Student: A tyrosine sits amid this site on the target, a bacterial PadR N-terminal domain-containing transcription regulator. How does the 68-residue minibinder meet it?

Target: MAEDKGLQKSTATTLVLVVLLDGARHGYDIAREVERRSENRLMFSHGTLYPVLYALEKSGDLESCWEQPIGERKRRVYALTDSGRREAEKAIAEWREFSTAMSKVIGANGHEQPA

Starting binder: SESLRERFFRIFRRVARRLPRSLRRRFLEIFESAFSSMVREIGPGNVTDDLLEEIAQSAEKQVLDEEQ

Computed backbone of the complex, before any changes:
């Protein structure tokens, strides 16, 4: 299994949901936004991105449609549903709790983490 | 009647025609990798032409972005 360069599926799912809180995006642009925000520390492969998008649409957390602005080729646009927005907020809260817990364990040895 | 592999290559050829020949191999690598992952993850029966079109368009955009 060649997963050493890609995001784990659960992490990828959270990142997709979080990026789409800011508004609808094309699929590739979701991956690019994750890379931009993380300064290329978190990288999507197409083999990770599209299965995640499919699963989220099947679960009702995303919806998509083809859009074709005048003078452009059609592109598929993804947006959160109300259910997807709730899942994104839940995922953020869970990550914050996890991050706080990790910081407490790491800080016990005198190691500091940037805020 | 058209097999999944035939659909893949039909879409590949259509998009590849829009790309310089020098980028076509890289495009195939990205597109095929995503196709293989989708077949593995969701099953061949769930890989629709719409999904193939989206993956191909995304791979095309990545190849063009890498060129810049």
């Amino acid at each position: 299994m060649a997963e050493d360069k890609g995001l784990q599926k659960s992490t990828a799912t959270t990142l997709v949901l979080v990026v789409l809180l800011d508004g609808a995006r094309h699929g590739y642009d979701i991956a690019r936004e994750v890379e931009r925000r993380s300064e290329n520390r978190l990288m999507f492969s197409h083999g990770t991105l599209y299965p995640v998008l499919y699963a989220l649409e099947k679960s009702g957390d995303l919806e998509s449609c083809w859009e074709q602005p005048i003078g452009e080729r059609k592109r598929r646009v993804y947006a959160l549903t109300d259910s997807g927005r709730r899942e994104a907020e839940k995922a953020i809260a869970e990550w914050r709790e996890f991050s706080t817990a990790m910081s407490k364990v790491i800080g016990a040895n005198g190691h500091e983490q940037p805020a | 009647s058209e097999s999944l592999r035939e659909r893949f290559f039909r879409i590949f050829r259509r998009v590849a025609r829009r790309l310089p020949r020098s980028l076509r191999r890289r495009f195939l690598e990205i597109f095929e990798s995503a196709f293989s992952s989708m077949v593995r993850e969701i099953g061949p029966g769930n890989v629709t032409d719409d999904l193939l079109e989206e993956i191909a368009q995304s791979a095309e955009k990545q190849v063009l972005d890498e060129e810049q």

Tutor: That is target Tyr50, touched by Met38 on the binder's second helix and Glu54, Ile55 and Ser58 on its third. All structures and binding outcomes here are computed, not measured. Each mutant alters the reference, the best binder so far, and is compared with it.

Student: Should Met38→Leu bind worse than the reference?

Tutor: No, it is predicted to bind about the same. Leucine still rests against target Tyr50 and Pro51 but misses Tyr54, and binder Ser58 loses its hydrogen bond to target His46. These losses seem tolerable, but Met38 stays.

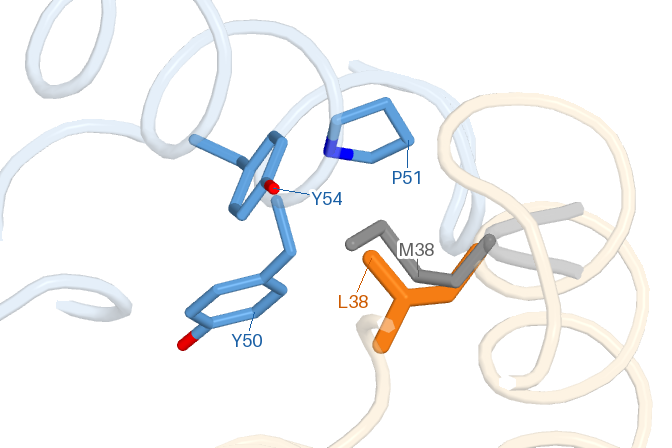
Met38→Leu, with the old side chain gray, the new one orange, and target Tyr50, Pro51 and Tyr54 blue. Only one of the repeated predictions is pictured each time, with dashes for its possible hydrogen bonds; some don't hold up in repeat predictions, and the text doesn't count them.

Student: Does Met38→Leu with Asn46→Asp, Gln57→Phe and Glu60→Ile improve, impair or maintain binding?

Tutor: It greatly impairs predicted binding. Asp46, in a binder loop, gains a hydrogen bond to target Tyr54, but the third-helix substitutions remove a hydrogen bond to target Lys74's backbone and a salt bridge to Arg73. Hydrophobic side chains cannot replace those links, which may explain the decline.

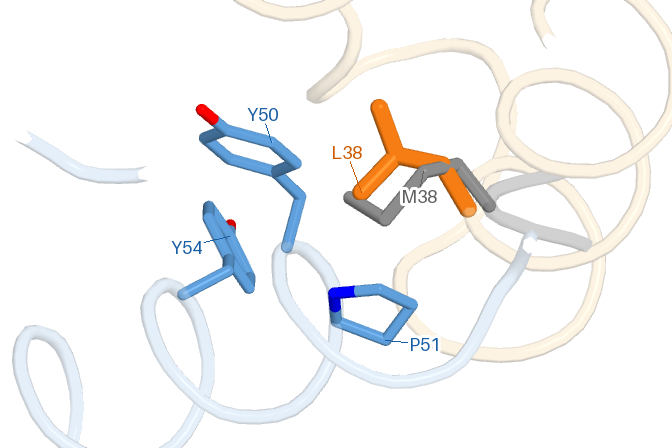
Met38→Leu in this combination, beside target Tyr50, Pro51 and Tyr54.

Student: What is the expected effect of Glu54→Tyr, Ile55→Met, Gln57→Tyr and Asp65→Tyr?

Tutor: They are expected to diminish binding sharply. The original third-helix residues touch target Tyr50 and make polar links to Tyr78, Lys74, Tyr28 and Arg32. The mutant cannot be placed reliably, so crowding by the new rings is only a guess.

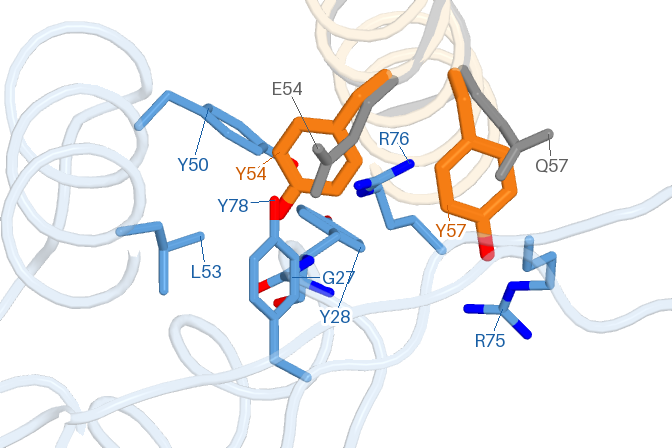
Glu54→Tyr and Gln57→Tyr laid onto the reference pose, near target Tyr28, Tyr50, Arg76 and Tyr78.

Student: Which direction does binding move with Glu41→Pro?

Tutor: Downward, in the prediction. Proline keeps the contact with target Pro51, but binder Ile30 leaves target His46 and binder Met38 leaves target Tyr50. Lacking a backbone amide hydrogen, proline may distort the second helix.

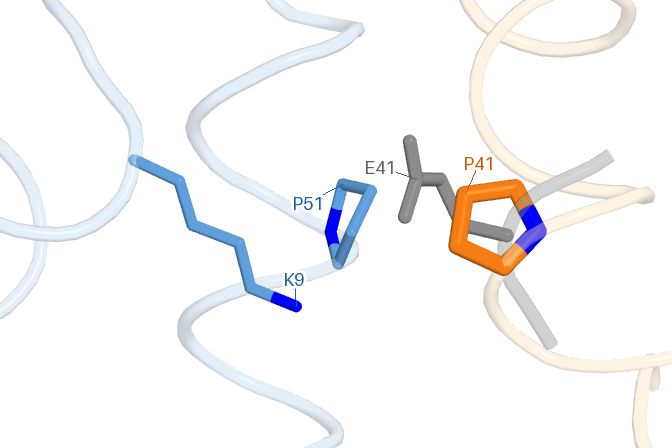
Glu41→Pro beside target Lys9 and Pro51.

Student: Should Lys61→Gln bind worse than the reference?

Tutor: No, it is predicted to bind better, and becomes the reference. Both side chains lie against target Tyr28 from the third helix, but lysine puts a positive charge near target Arg75. Neutral glutamine probably relieves that repulsion.

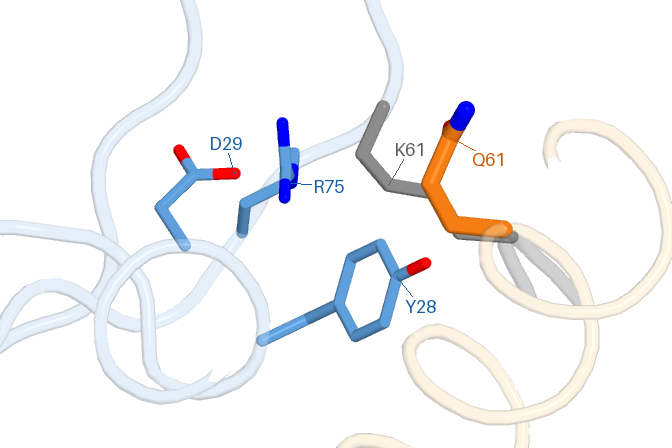
Lys61→Gln with target Tyr28, Asp29 and Arg75.

Student: Estimate whether Glu54→Ala improves, impairs or maintains binding.

Tutor: It improves modelled binding and is carried forward. Alanine gives up target Tyr50 and the hydrogen bond to Tyr78, touching Trp66 and Arg76. Some polar links elsewhere disappear, while binder Glu53 gains a salt bridge to target Lys74 and binder Ser58 bonds to target Tyr28's backbone. A smaller residue may let the helix settle better.

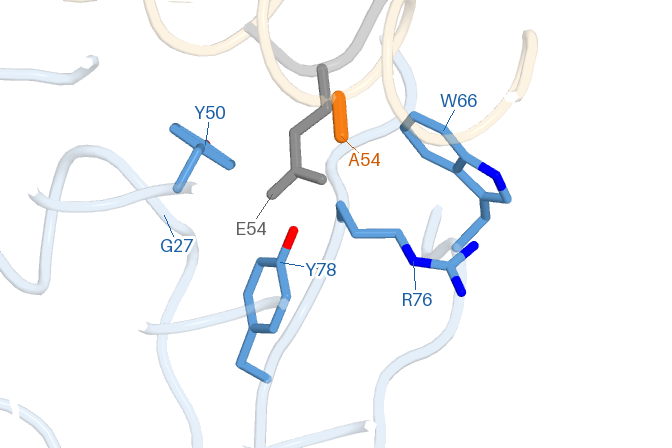
Glu54→Ala among target Tyr50, Trp66, Arg76 and Tyr78.

Student: What should I expect from Met38→Val, Ile42→Thr, Ala54→Gly and Leu64→Phe?

Tutor: Much weaker predicted binding, with no dependable structure. Binder Met38 and Ile42 previously cover target Tyr54, while binder Leu64 only grazes target Arg73. Reduced hydrophobic cover and a helix loosened by glycine are both plausible causes.

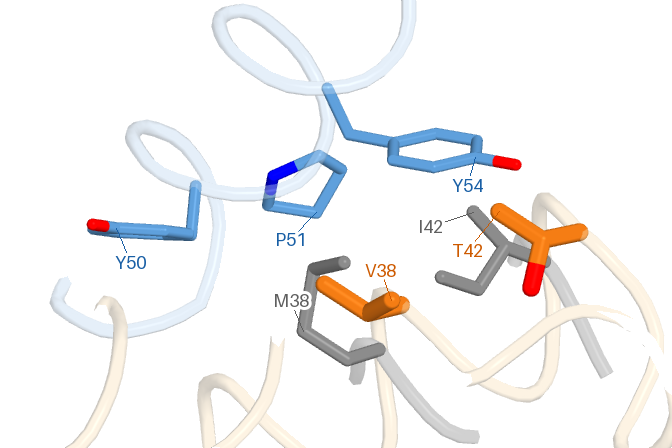
Met38→Val and Ile42→Thr beside target Tyr50, Pro51 and Tyr54.

Student: Which way does binding go with Ala54→His?

Tutor: Steeply downward, as modelled. Alanine fits against target Trp66 and Arg76, whereas the histidine mutant finds no convincing placement. This lone substitution suggests there is little room for a ring.

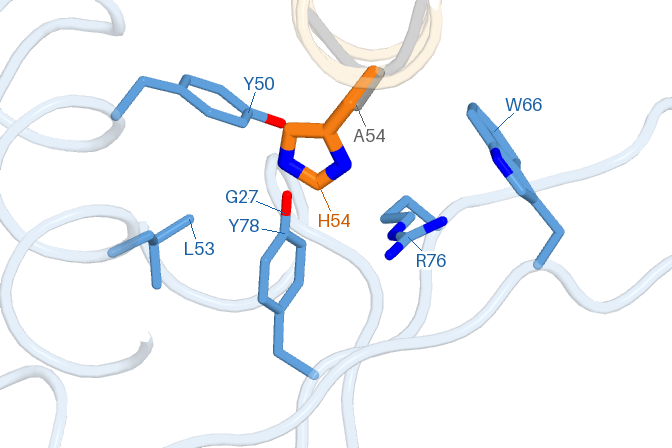
Ala54→His laid onto the reference pose, among target Tyr50, Trp66, Arg76 and Tyr78.

Student: Should the mutant with Glu41→Asp, Ala54→Ile, Leu64→Ala and Asp65→Ser bind worse?

Tutor: Yes, far worse by prediction, and its new contacts are uncertain. In the reference, Glu41 and Asp65 form salt bridges with target Lys9 and Arg32. Shortening them could break those, and isoleucine could crowd position 54.

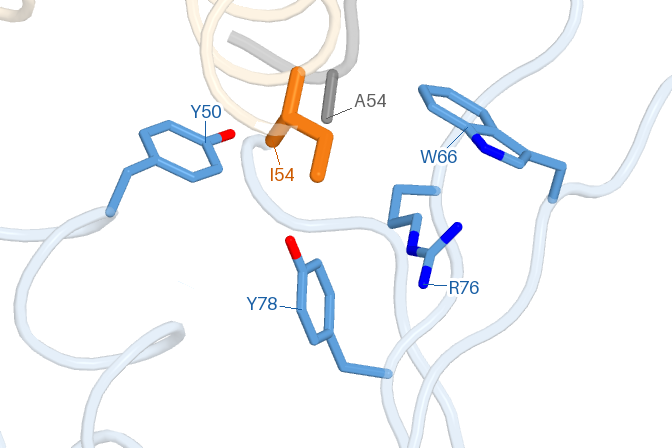
Ala54→Ile with target Tyr50, Trp66, Arg76 and Tyr78.

Student: Do Arg18→Phe, Arg24→His, Ala34→Ile and Ser58→His improve, impair or maintain binding?

Tutor: They improve predicted binding, and all enter the reference. Phe18, on the binder's first helix, keeps touching target Arg73 without arginine's like charge. Binder Ile34 reaches target Tyr50 as well as His46. Binder His58 keeps serine's hydrogen bonds to target Tyr50 and Tyr28's backbone, and now leans on Tyr28, while binder Ser33 takes over bonding to target His46. Position 24 makes no lasting contact either way. No single substitution can be credited.

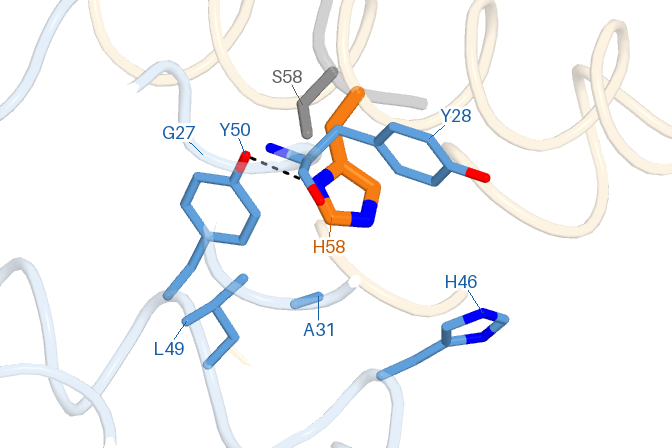
Ser58→His among target Tyr28, His46 and Tyr50.

Student: What effect is expected from Ile34→Leu, Met38→Gln, Ile42→Asp and Ala54→Leu?

Tutor: Binding is expected to fall greatly, and no trustworthy pose emerges. Polar residues replace the hydrophobic ones covering target Pro51 and Tyr54, and leucine may be too large for alanine's place beside target Arg76.

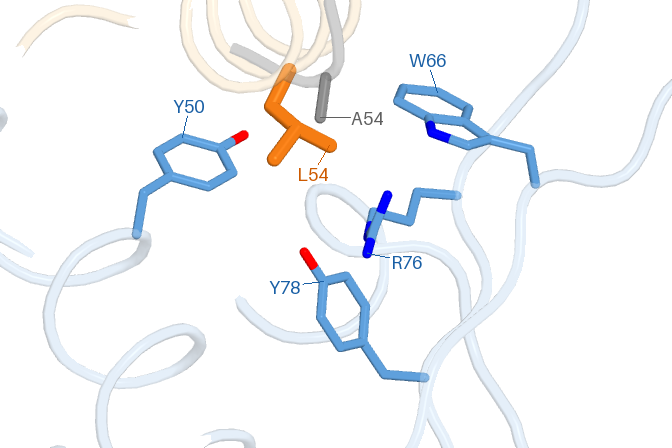
Ala54→Leu near target Tyr50, Trp66, Arg76 and Tyr78.

Student: Where does binding move with Glu53→Gln?

Tutor: Nowhere much; the prediction stays flat, and Glu53 remains. Either third-helix residue rests against target Trp66, a contact that apparently needs no charge.

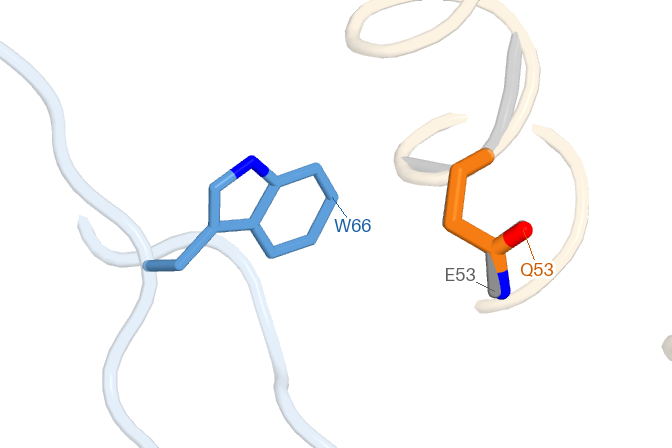
Glu53→Gln beside target Trp66.

Student: Should Gln62→Glu bind worse than the reference?

Tutor: No, about the same by prediction, so Gln62 stays. Similar in shape, glutamate preserves this third-helix position's contact with target Tyr28 and hydrogen bond to His46. Its added packing against His46 brings no evident gain.

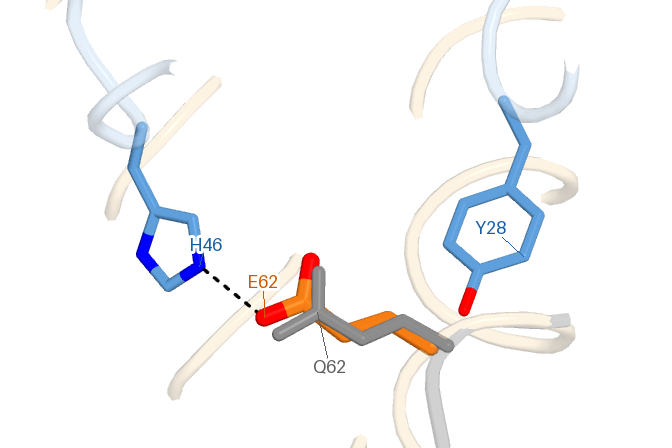
Gln62→Glu with target Tyr28 and His46.

Student: Estimate whether Met38→Pro improves, impairs or maintains binding.

Tutor: It severely impairs computed binding. Methionine spans target Tyr50, Pro51 and Tyr54, while the mutant has no reliable placement. Proline probably both removes that cover and disrupts the helix.

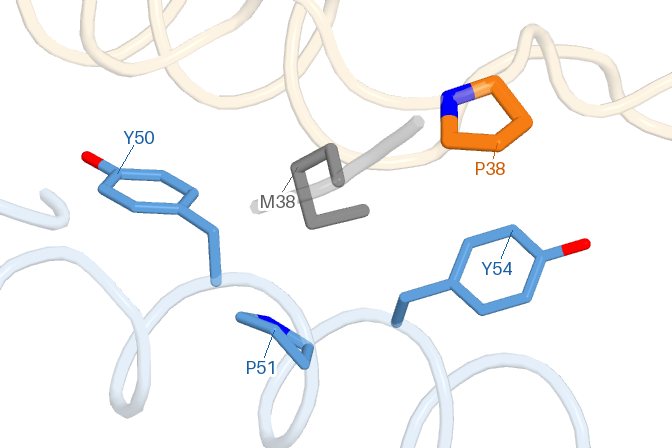
Met38→Pro laid onto the reference pose, beside target Tyr50, Pro51 and Tyr54.

Student: What is the expected effect of Phe18→Tyr, Glu41→Gln, His58→Arg and Glu60→Ile?

Tutor: A large predicted loss of binding, leaving the pose unresolved. Removing the glutamates forfeits salt bridges to target Lys9 and Arg73, and long, charged arginine may not suit histidine's place against target Tyr28 and Tyr50.

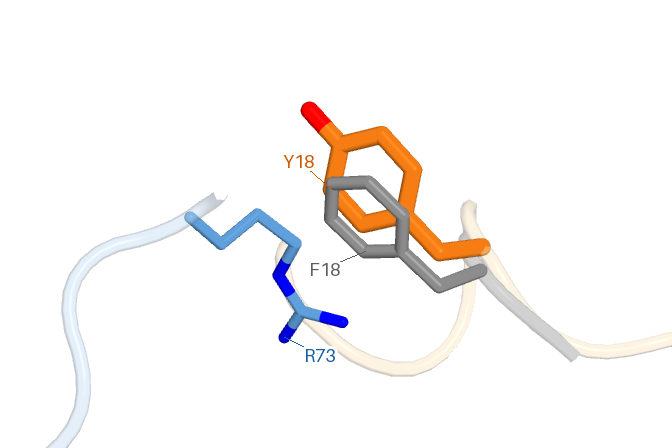
Phe18→Tyr in this combination, laid onto the reference pose beside target Arg73.

Student: Which direction does binding take with Ile34→Leu alone?

Tutor: It stays about level in the model, and Ile34 is retained. Both side chains touch target His46 and Tyr50, so the earlier combination containing this leucine probably suffers from its other substitutions.

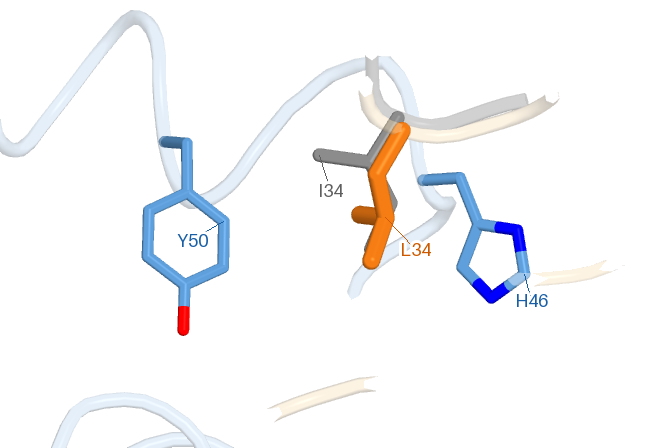
Ile34→Leu with target His46 and Tyr50.

Student: Should Phe18→Tyr alone bind worse?

Tutor: No, predicted binding is about the same, and Phe18 stays. Either ring lies against target Arg73, so this substitution by itself does not explain the loss in its earlier combination.

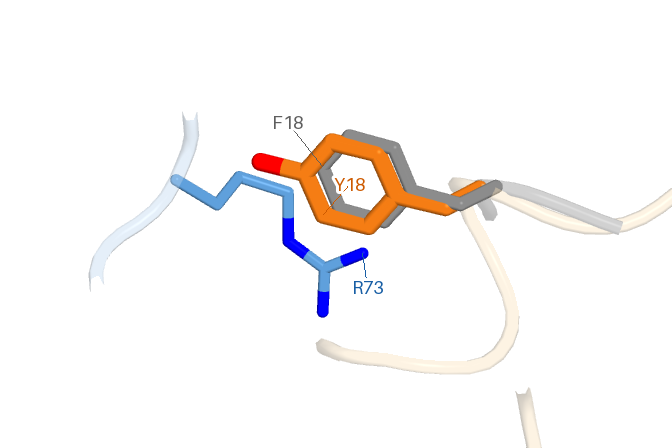
Phe18→Tyr beside target Arg73.

Student: Which design is best overall?

Tutor: The one carrying Arg18→Phe, Arg24→His, Ala34→Ile, Glu54→Ala, Ser58→His and Lys61→Gln. It has a confidently modelled interface and is predicted to bind far better than the start.

Its sequence: SESLRERFFRIFRRVARFLPRSLHRRFLEIFESIFSSMVREIGPGNVTDDLLEAIAQHAEQQVLDEEQ

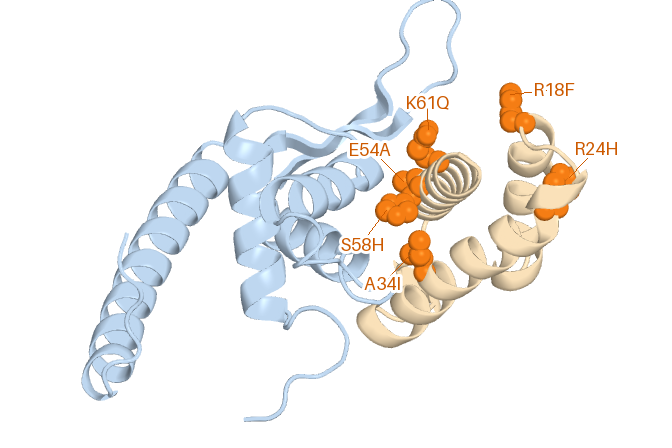
The final complex, with the target pale blue, the binder pale orange, and side chains differing from the start as orange spheres.

Student: What does this target want from a binder?

Tutor: The predictions favor hydrophobic residues at binder positions 34, 38 and 42, covering target His46, Tyr50, Pro51 and Tyr54. On the third helix they favor small alanine at 54 and neutral glutamine at 61, each supported by a lone substitution. Histidine at 58, against target Tyr28 and Tyr50, an aromatic ring at 18 and the larger residue at 34 show their benefit only as part of a group.

They also favor keeping binder Glu41 and Glu60 opposite target Lys9 and Arg73, and hydrogen-bonding side chains at 57, 62 and 65, though none of those links is isolated. They argue against proline in the second helix, bulk at 54 and positive charge near the target's arginines, and, less certainly, against glycine at 54 or polar residues at 38 and 42.